Fitting a helical minibinder to a Saccharibacteria DNA-binding protein

This site asks one small protein to satisfy several kinds of chemistry at once. Aromatic rings lie near acidic side chains, lysines and exposed backbone, and any polar group that a binder covers needs a partner to replace the water it loses. The target is a DNA-binding protein from a Candidatus Saccharibacteria bacterium, possibly just one domain of it.

Target sequence: MQYQYDGYNYILRLNRGEKLIENLNKFARETDLGGAWLAGLGGTLEAEIGFYNLKTKEYEWKQFNETLEITSMQGNLSWDDGQPKWHVHGTFSDEECHAFGGHVKELKAAATCELFIHTFFNKKLTRSLDDEIGLKLLDV

Starting binder, 65 residues: DFEEALRIGERIRASNSKEELAELFDEFRPGILRIQDQGDEEEFKAALKLLNRLIRKTRKFFPRN

The predicted pose of the binder on its target:
Amino acid sequence: MQYQYDGYNYILRLNRGEKLIENLNKFARETDLGGAWLAGLGGTLEAEIGFYNLKTKEYEWKQFNETLEITSMQGNLSWDDGQPKWHVHGTFSDEECHAFGGHVKELKAAATCELFIHTFFNKKLTRSLDDEIGLKLLDV
Amino acid sequence: DFEEALRIGERIRASNSKEELAELFDEFRPGILRIQDQGDEEEFKAALKLLNRLIRKTRKFFPRN
């Protein structure tokens, strides 16, 4: 991956074959950002996308091993027990323009994946377990 | 250069003045951009990490509004 800093924000590009969450975690550790919001577009060779089932309190994961367009992707950075946590959702389309999406567990970039990263300066954003929901929710 | 960033960082750690801190951060950020333009990738990453840690350490001097 490659990234540039403009004095306030970052632009980041994944090269073909690079994994999104793996590289975002590396970026977070290298910069030690307190928090961030990302927006991105590009394409995937592979994507693992999920849906959180409120009844079972479990994610239902689906693997896509095909070229997809990333038509919308947004997320944030927080920290849990000293580790970066990227919460990312995306909308994707196949070659027939069928649209689908959900929570992004991981994806592998096709030609490119391009991200704008807005920084949160104030503190490290954190998450806390909500026993009723079964997820670590962002502390605000 | 990166040695200059380290010296400014030490001054930021030592300051208790909002006005002085504002001036020091205004010197620090352009320094990072110059390191980036020079292509020294490891120094650039180190300077970014230092900036972000210093911002959080000094946040009490810059409350919202």
């Amino acid at each position: 991956m490659q990234y540039q800093y403009d004095g306030y924000n970052y632009i980041l590009r994944l090269n073909r074959g690079e994994k999104l969450i793996e590289n975002l975690n590396k970026f977070a550790r290298e910069t030690d950002l307190g928090g961030a919001w990302l927006a991105g577009l590009g394409g995937t060779l592979e994507a693992e996308i999920g849906f959180y089932n409120l009844k079972t309190k479990e994610y239902e994961w689906k693997q896509f091993n095909e070229t997809l367009e990333i038509t919308s992707m947004q997320g944030n950075l927080s920290w849990d027990d000293g580790q970066p946590k990227w919460h990312v959702h995306g909308t994707f389309s196949d070659e027939e323009c069928h649209a689908f999406g959900g929570h992004v567990k991981e994806l592998k970039a096709a030609a490119t994946c391009e991200l704008f990263i807005h920084t949160f300066f104030n503190k490290k954003l954190t998450r806390s377990l909500d026993d009723e929901i079964g997820l670590k929710l962002l502390d605000v | 250069d990166f040695e200059e960033a380290l010296r400014i960082g030490e001054r930021i750690r030592a300051s208790n003045s909002k006005e002085e801190l504002a001036e020091l951060f205004d010197e620090f950020r352009p320094g990072i951009l110059r390191i980036q333009d020079q292509g020294d990738e490891e120094e650039f990453k180190a300077a970014l990490k230092l900036l972000n840690r210093l911002i959080r350490k000094t946040r009490k001097f810059f409350p919202r509004n």

The binder's second helix meets the target around Y5, while its third runs past target Y5 and Y10, the acidic E30 and D32, and the loop from F121 to K124. All structures and binding outcomes here are computed, not measured. Each mutant is built on the best design so far, called the reference, and compared with it. Swaps are always in the binder.

What does Q36Y do, given that Q36 in the second helix lies against target Y5 and hydrogen bonds to its backbone? The modelled interface deteriorates sharply, and the starting design remains the reference. No reliable bound arrangement emerges. Tyrosine probably cannot place its hydroxyl where the glutamine amide meets the backbone.

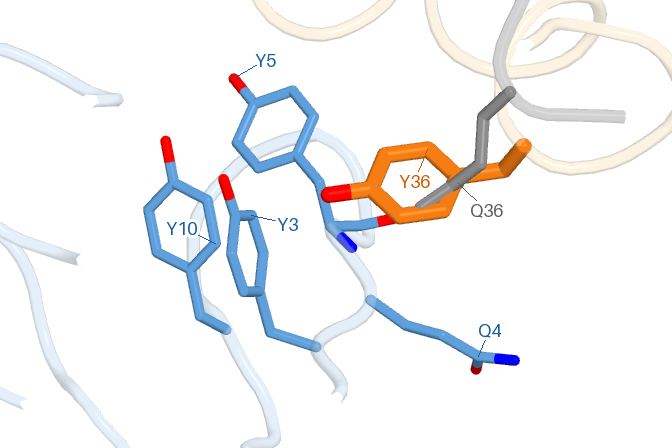
Q36Y overlaid on the reference pose near target Y3, Q4, Y5 and Y10, with the old side chain gray, the new one orange and target residues blue. Dashes in these pictures mark polar contacts in a single prediction; the description keeps to bonds found in a majority of the models.

How does L51I fare, at a third-helix position that only grazes target Y5? It scores above the starting design and becomes the reference. I51 still just brushes Y5, but binder R29 now rests against target G7 and Y8. Isoleucine branches closer to the backbone than leucine and may adjust how the helices sit, though its own contacts do not explain the gain.

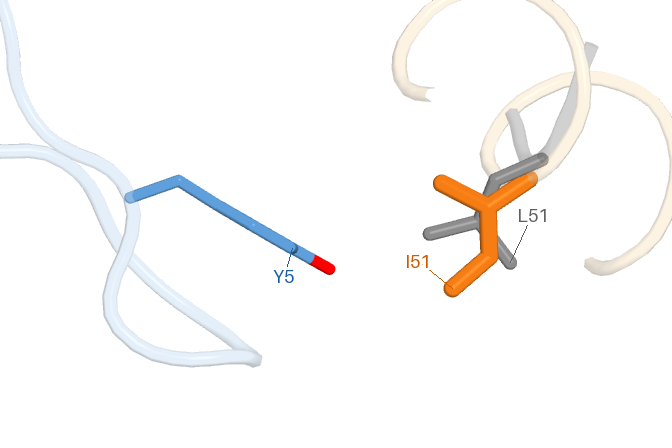
L51I beside target Y5.

What happens with K49Y, which replaces a third-helix lysine lying against target D32? The swap is predicted to diminish binding greatly and is dropped. The model cannot place this mutant with confidence. A flexible, positive side chain plausibly suits this acidic patch better than a rigid, neutral ring.

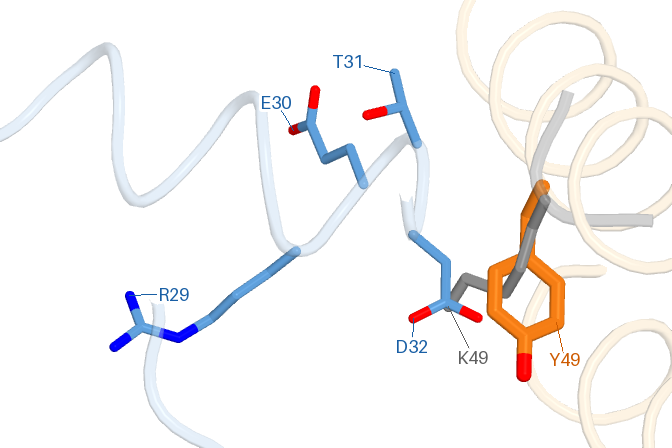
K49Y with target R29, E30, T31 and D32.

What about R64Q, in the binder's tail, where arginine has only a glancing contact with target N122? Predicted binding is essentially unchanged, so R64 stays. Glutamine skims N122 in the same way, suggesting that the charge contributes little at this edge.

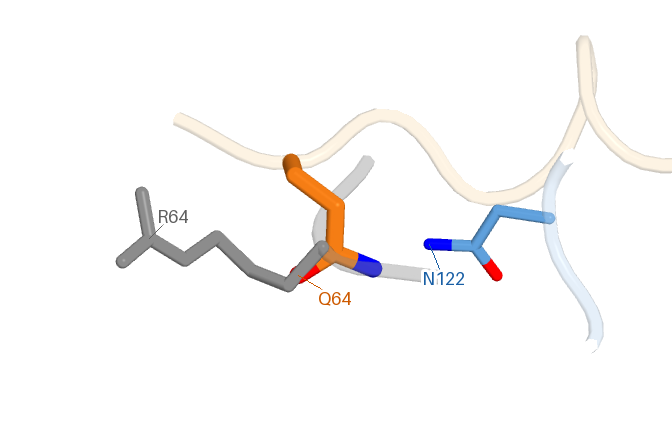
R64Q near target N122.

What follows from I55Q, where the third helix sets isoleucine against target F121? The mutant scores about level with the reference and is not adopted. Q55 makes no persistent contact with the target. The hydrophobic contact with F121 therefore seems to be worth little here.

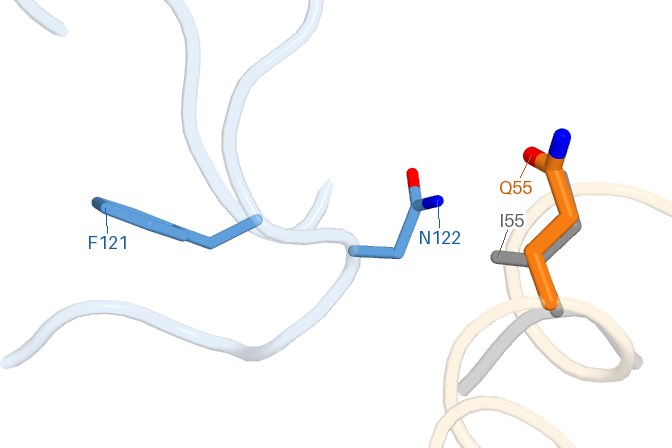
I55Q with target F121 and N122.

How do R29S, R56A and N65F behave together? Binder R29, in the second helix, lies against target G7 and Y8 and hydrogen bonds to the G7 backbone. R56, in the third, forms a salt bridge and a backbone hydrogen bond with target D32 and leans on target K123 and K124, close to the latter's like charge. N65, in the tail, grazes target N122.

This mutant scores far below the reference and is discarded, with no dependable pose to inspect. Serine and alanine are too short to do what the arginines do, which is a likely cause, but the three effects cannot be separated.

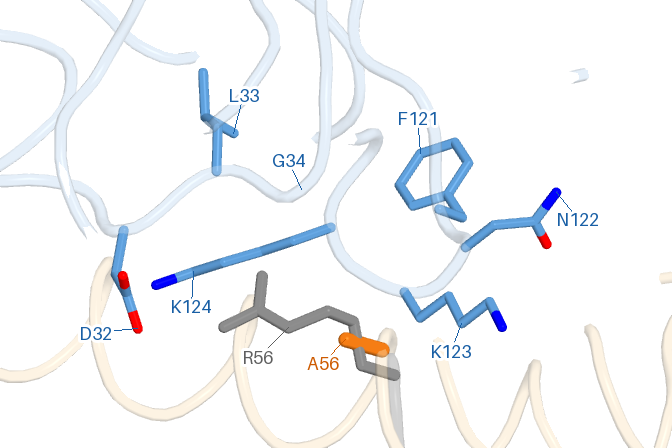
R56A with target D32, L33, G34 and F121 to K124.

What comes of Q36K, in place of the glutamine that contacts the ring and backbone of target Y5? A large drop in predicted binding keeps Q36 in place. The complex is too uncertain to read. Lysine has the reach, but it only donates hydrogen bonds and carries a charge that is costly to bury, so the neutral amide may be what matters.

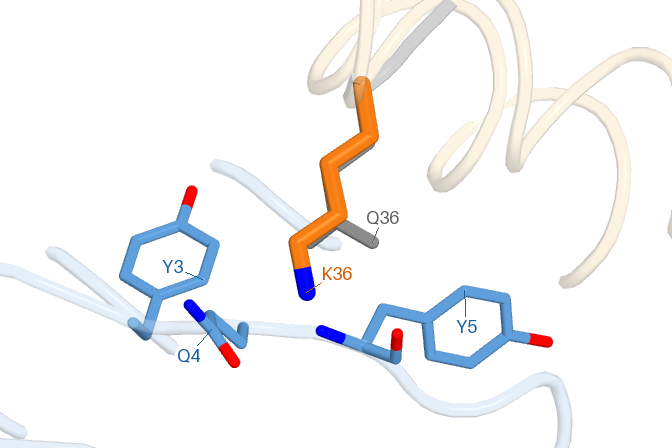
Q36K overlaid on the reference pose near target Y3, Q4 and Y5.

What is the effect of I32Y, where a second-helix isoleucine sits against target Y5? The modelled interface deteriorates severely, and I32 is retained. No trustworthy pose results. Aromatic rings can pair well, but this space may be too tight for a second one.

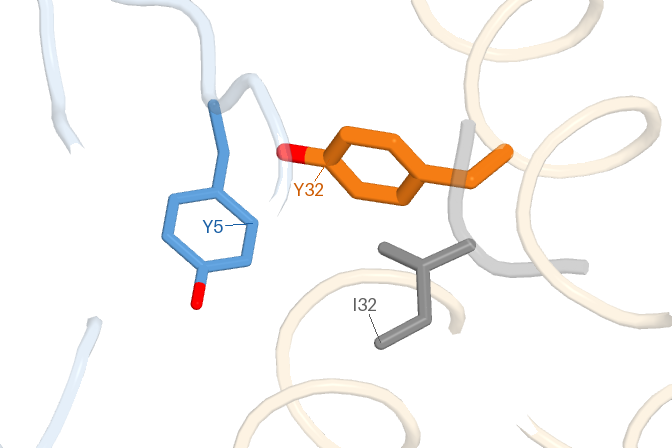
I32Y beside target Y5.

And I32F, which offers target Y5 a ring with no hydroxyl in place of the same isoleucine? This too scores far below the reference and is set aside, again without a settled pose. Since both aromatics lose, their bulk or flat shape is a likelier cause than the hydroxyl.

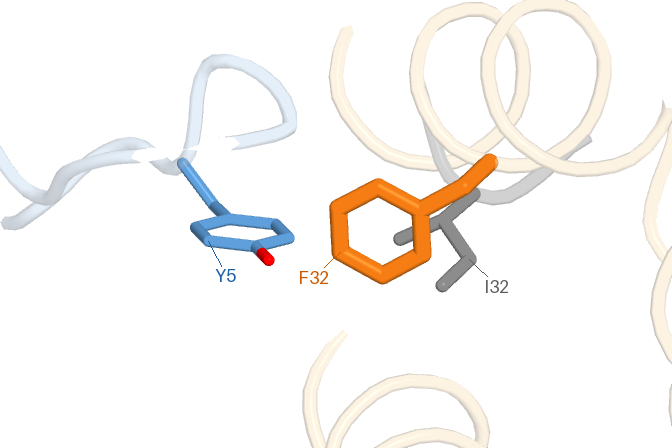
I32F beside target Y5.

What do E23R, I55Q and R59Y do in combination? E23, in the second helix, has no lasting target contact. In the third, I55 touches target F121, and R59 lies against target N122 and hydrogen bonds to its backbone.

Together they are predicted to boost binding, and all three enter the reference. R23 stays clear of the target, Q55 now rests on F121, and Y59 lies against N122 without the hydrogen bond. Binder R56 also gains a contact with target G34. The tyrosine may give the loop a broader surface to rest on, and R23 may act through overall charge. I55Q was neutral alone, but no single swap can be credited.

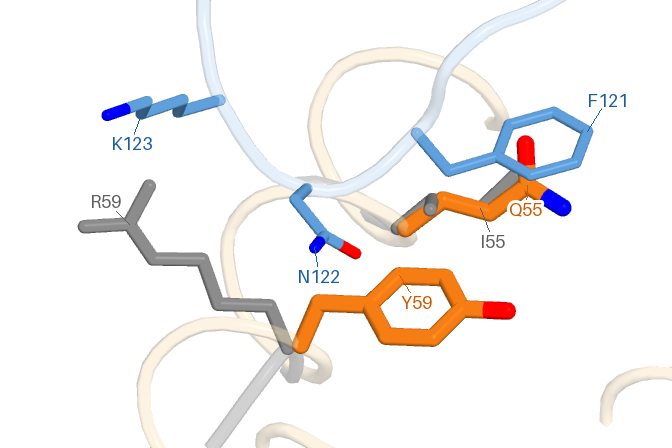
R59Y and I55Q with target F121, N122 and K123.

Where do Q36D, Q55M and Y59R lead, when Q36 bonds to the backbone of target Y5, Q55 touches target F121 and Y59 touches target N122? Predicted binding falls steeply, and none is kept. The model finds no convincing placement. Aspartate is shorter than glutamine and lacks its hydrogen bond donor, which makes Q36D a suspect in light of the other swaps there, although its companions may contribute.

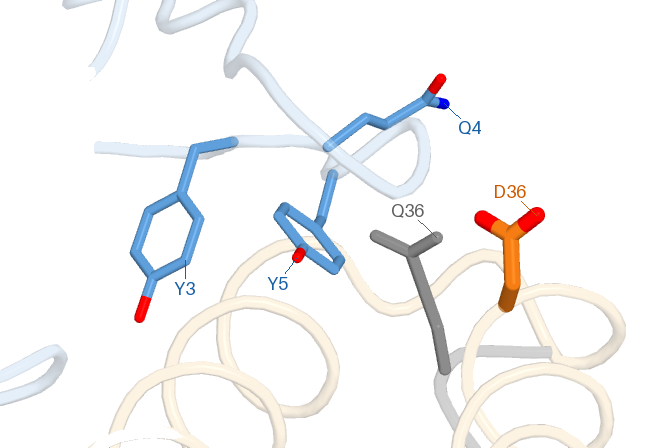
Q36D overlaid on the reference pose near target Y3, Q4 and Y5.

How does R29L change things, given that binder R29 bonds to the backbone of target G7 and covers G7 and Y8? The mutant scores well below the reference, a large loss that leaves arginine in place. Leucine still touches G7 but gives up the hydrogen bond and Y8. Elsewhere, binder L33 loses target D6, binder N52 loses its hydrogen bond to target Y10 and binder R56 loses target G34, while binder L48 picks up target T31. The arginine may help hold the whole binder in position.

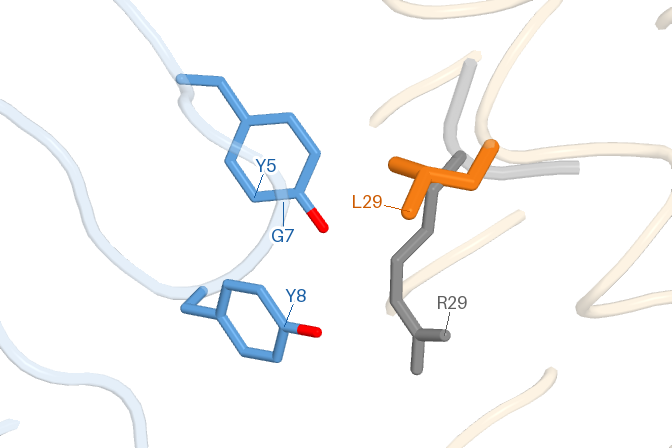
R29L with target Y5, G7 and Y8.

What does R56H do to a residue that grips target D32 by both side chain and backbone and touches target G34, K123 and K124? The modelled interface deteriorates, and the swap is rejected. Histidine keeps only K124, and binder K49 loses its contacts with target E30 and T31. Being shorter and mostly uncharged, histidine probably cannot replace either bond to D32.

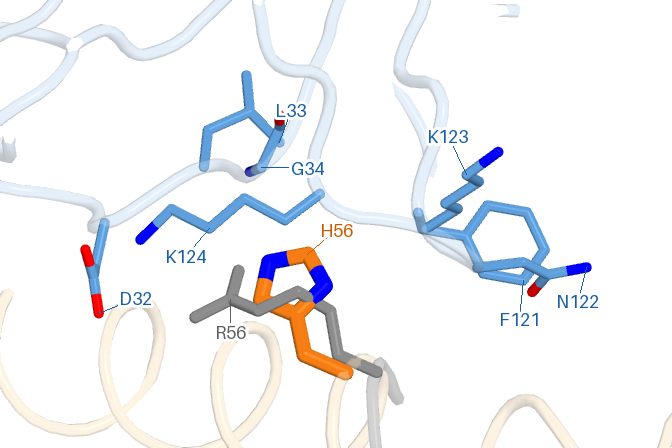
R56H with target D32, L33, G34 and F121 to K124.

What about R56L, Y59L and P63A, which replace the arginine bonded to target D32, the tyrosine on target N122 and a tail proline with no regular target contact? The set is predicted to diminish binding substantially and is not carried forward. L56 touches only target K124, L59 still meets N122, and A63 stays off the target. Losing the bonds to D32 is a plausible cause, as with histidine, but the other swaps may deepen the loss.

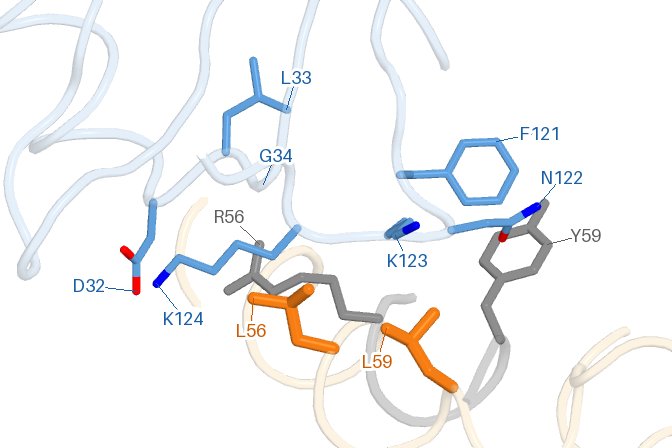
R56L and Y59L with target D32, L33, G34 and F121 to K124.

How do N52M, R56Y and Y59I fare along the third helix? N52 hydrogen bonds to target Y10 and the backbone of target T31 and touches target L33, while R56 holds target D32 and Y59 meets target N122.

The result scores far below the reference, which stands. No bound geometry is predicted with confidence. Methionine cannot reproduce the amide's hydrogen bonds and tyrosine cannot form a salt bridge, so several polar links are probably lost at once, with each swap's share unknown.

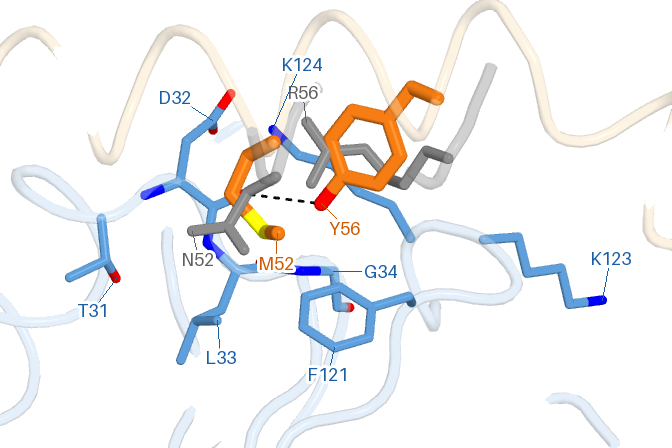
R56Y and N52M with target T31 to G34, F121, K123 and K124.

What happens when R29M replaces the binder arginine that lies on target G7 and Y8 and bonds to the G7 backbone? Predicted binding declines, though less than with leucine, and R29 stays. Methionine touches target Y5 and G7 but has neither the hydrogen bond nor the Y8 contact. Binder N52 again loses its bond to target Y10, while binder R56 gains target N122. A long, flexible chain seems to replace part of arginine's packing, but not its polar tip.

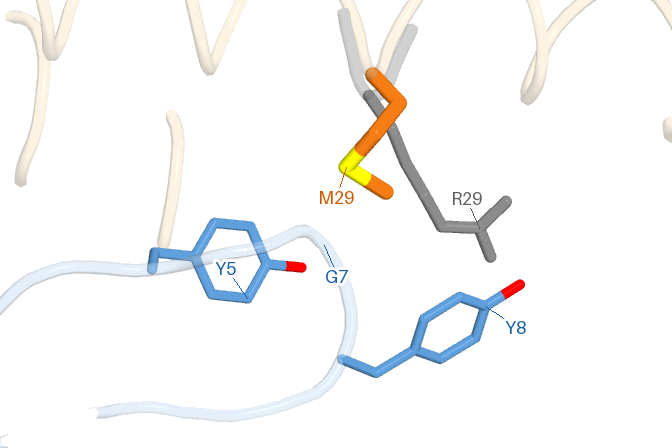
R29M with target Y5, G7 and Y8.

What does F61I do, late in the third helix, where phenylalanine has no sustained contact with the target? The modelled interface improves, and this mutant becomes the reference. I61 also stays off the target, but binder N65 now rests on target F121, while binder N52 loses its hydrogen bond to target Y10. The smaller side chain may let the tail settle differently, though the contacts leave the cause uncertain.

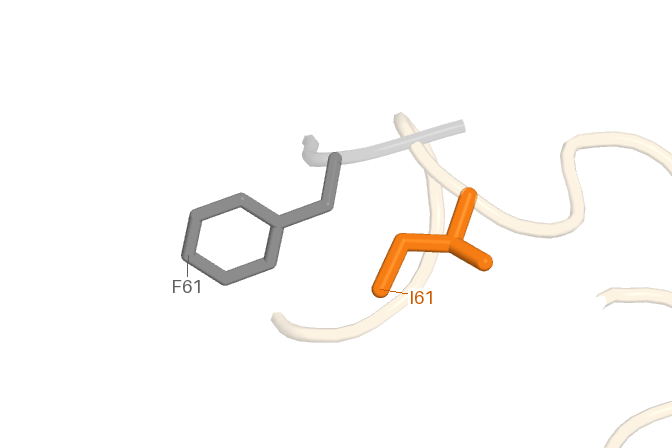
F61I, with the earlier binder overlaid on the new pose and no target residue near enough to draw.

This is the best design overall. It carries E23R, L51I, I55Q, R59Y and F61I, scores far above the start, and has a confidently predicted interface.

Final binder: DFEEALRIGERIRASNSKEELARLFDEFRPGILRIQDQGDEEEFKAALKLINRLQRKTYKIFPRN

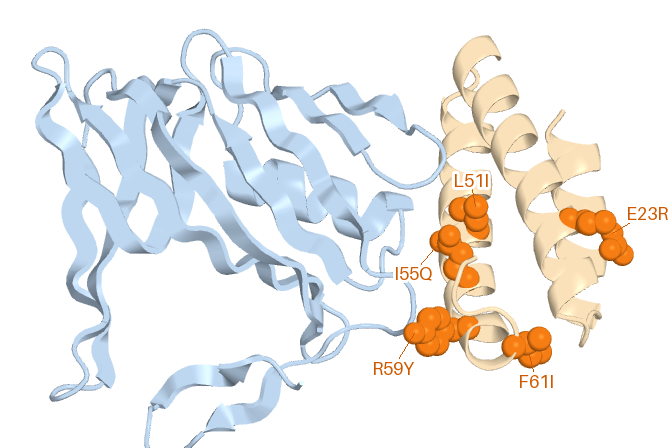
The final complex, with the target pale blue, the binder pale orange and side chains that differ from the start shown as orange spheres.

So what does this target want from a binder? Around target Y5, the predictions favor compact aliphatic packing from binder I32 and a neutral amide at Q36 for the backbone, supported by L33, F44 and L48, which were never varied. They favor arginine at binder position 29, reaching target G7 and Y8, and at 56, bonding to target D32. Positive side chains suit the acidic patch, where binder K49 lies and the untested K45 and R53 form salt bridges. Binder N52 keeps its bond to the backbone of target T31, while its bond to target Y10 appears dispensable.

The edge near target F121 and N122 looks more tolerant, accepting isoleucine or glutamine at binder position 55 and arginine or glutamine at 64, with tyrosine at 59 in the best design. Modest hydrophobic swaps with little or no target contact, as at 51 and 61, can also boost predicted binding. The predictions argue against rings at 32, 36 or 49, charge at 36, and trading either key arginine for a side chain that cannot make its polar bonds.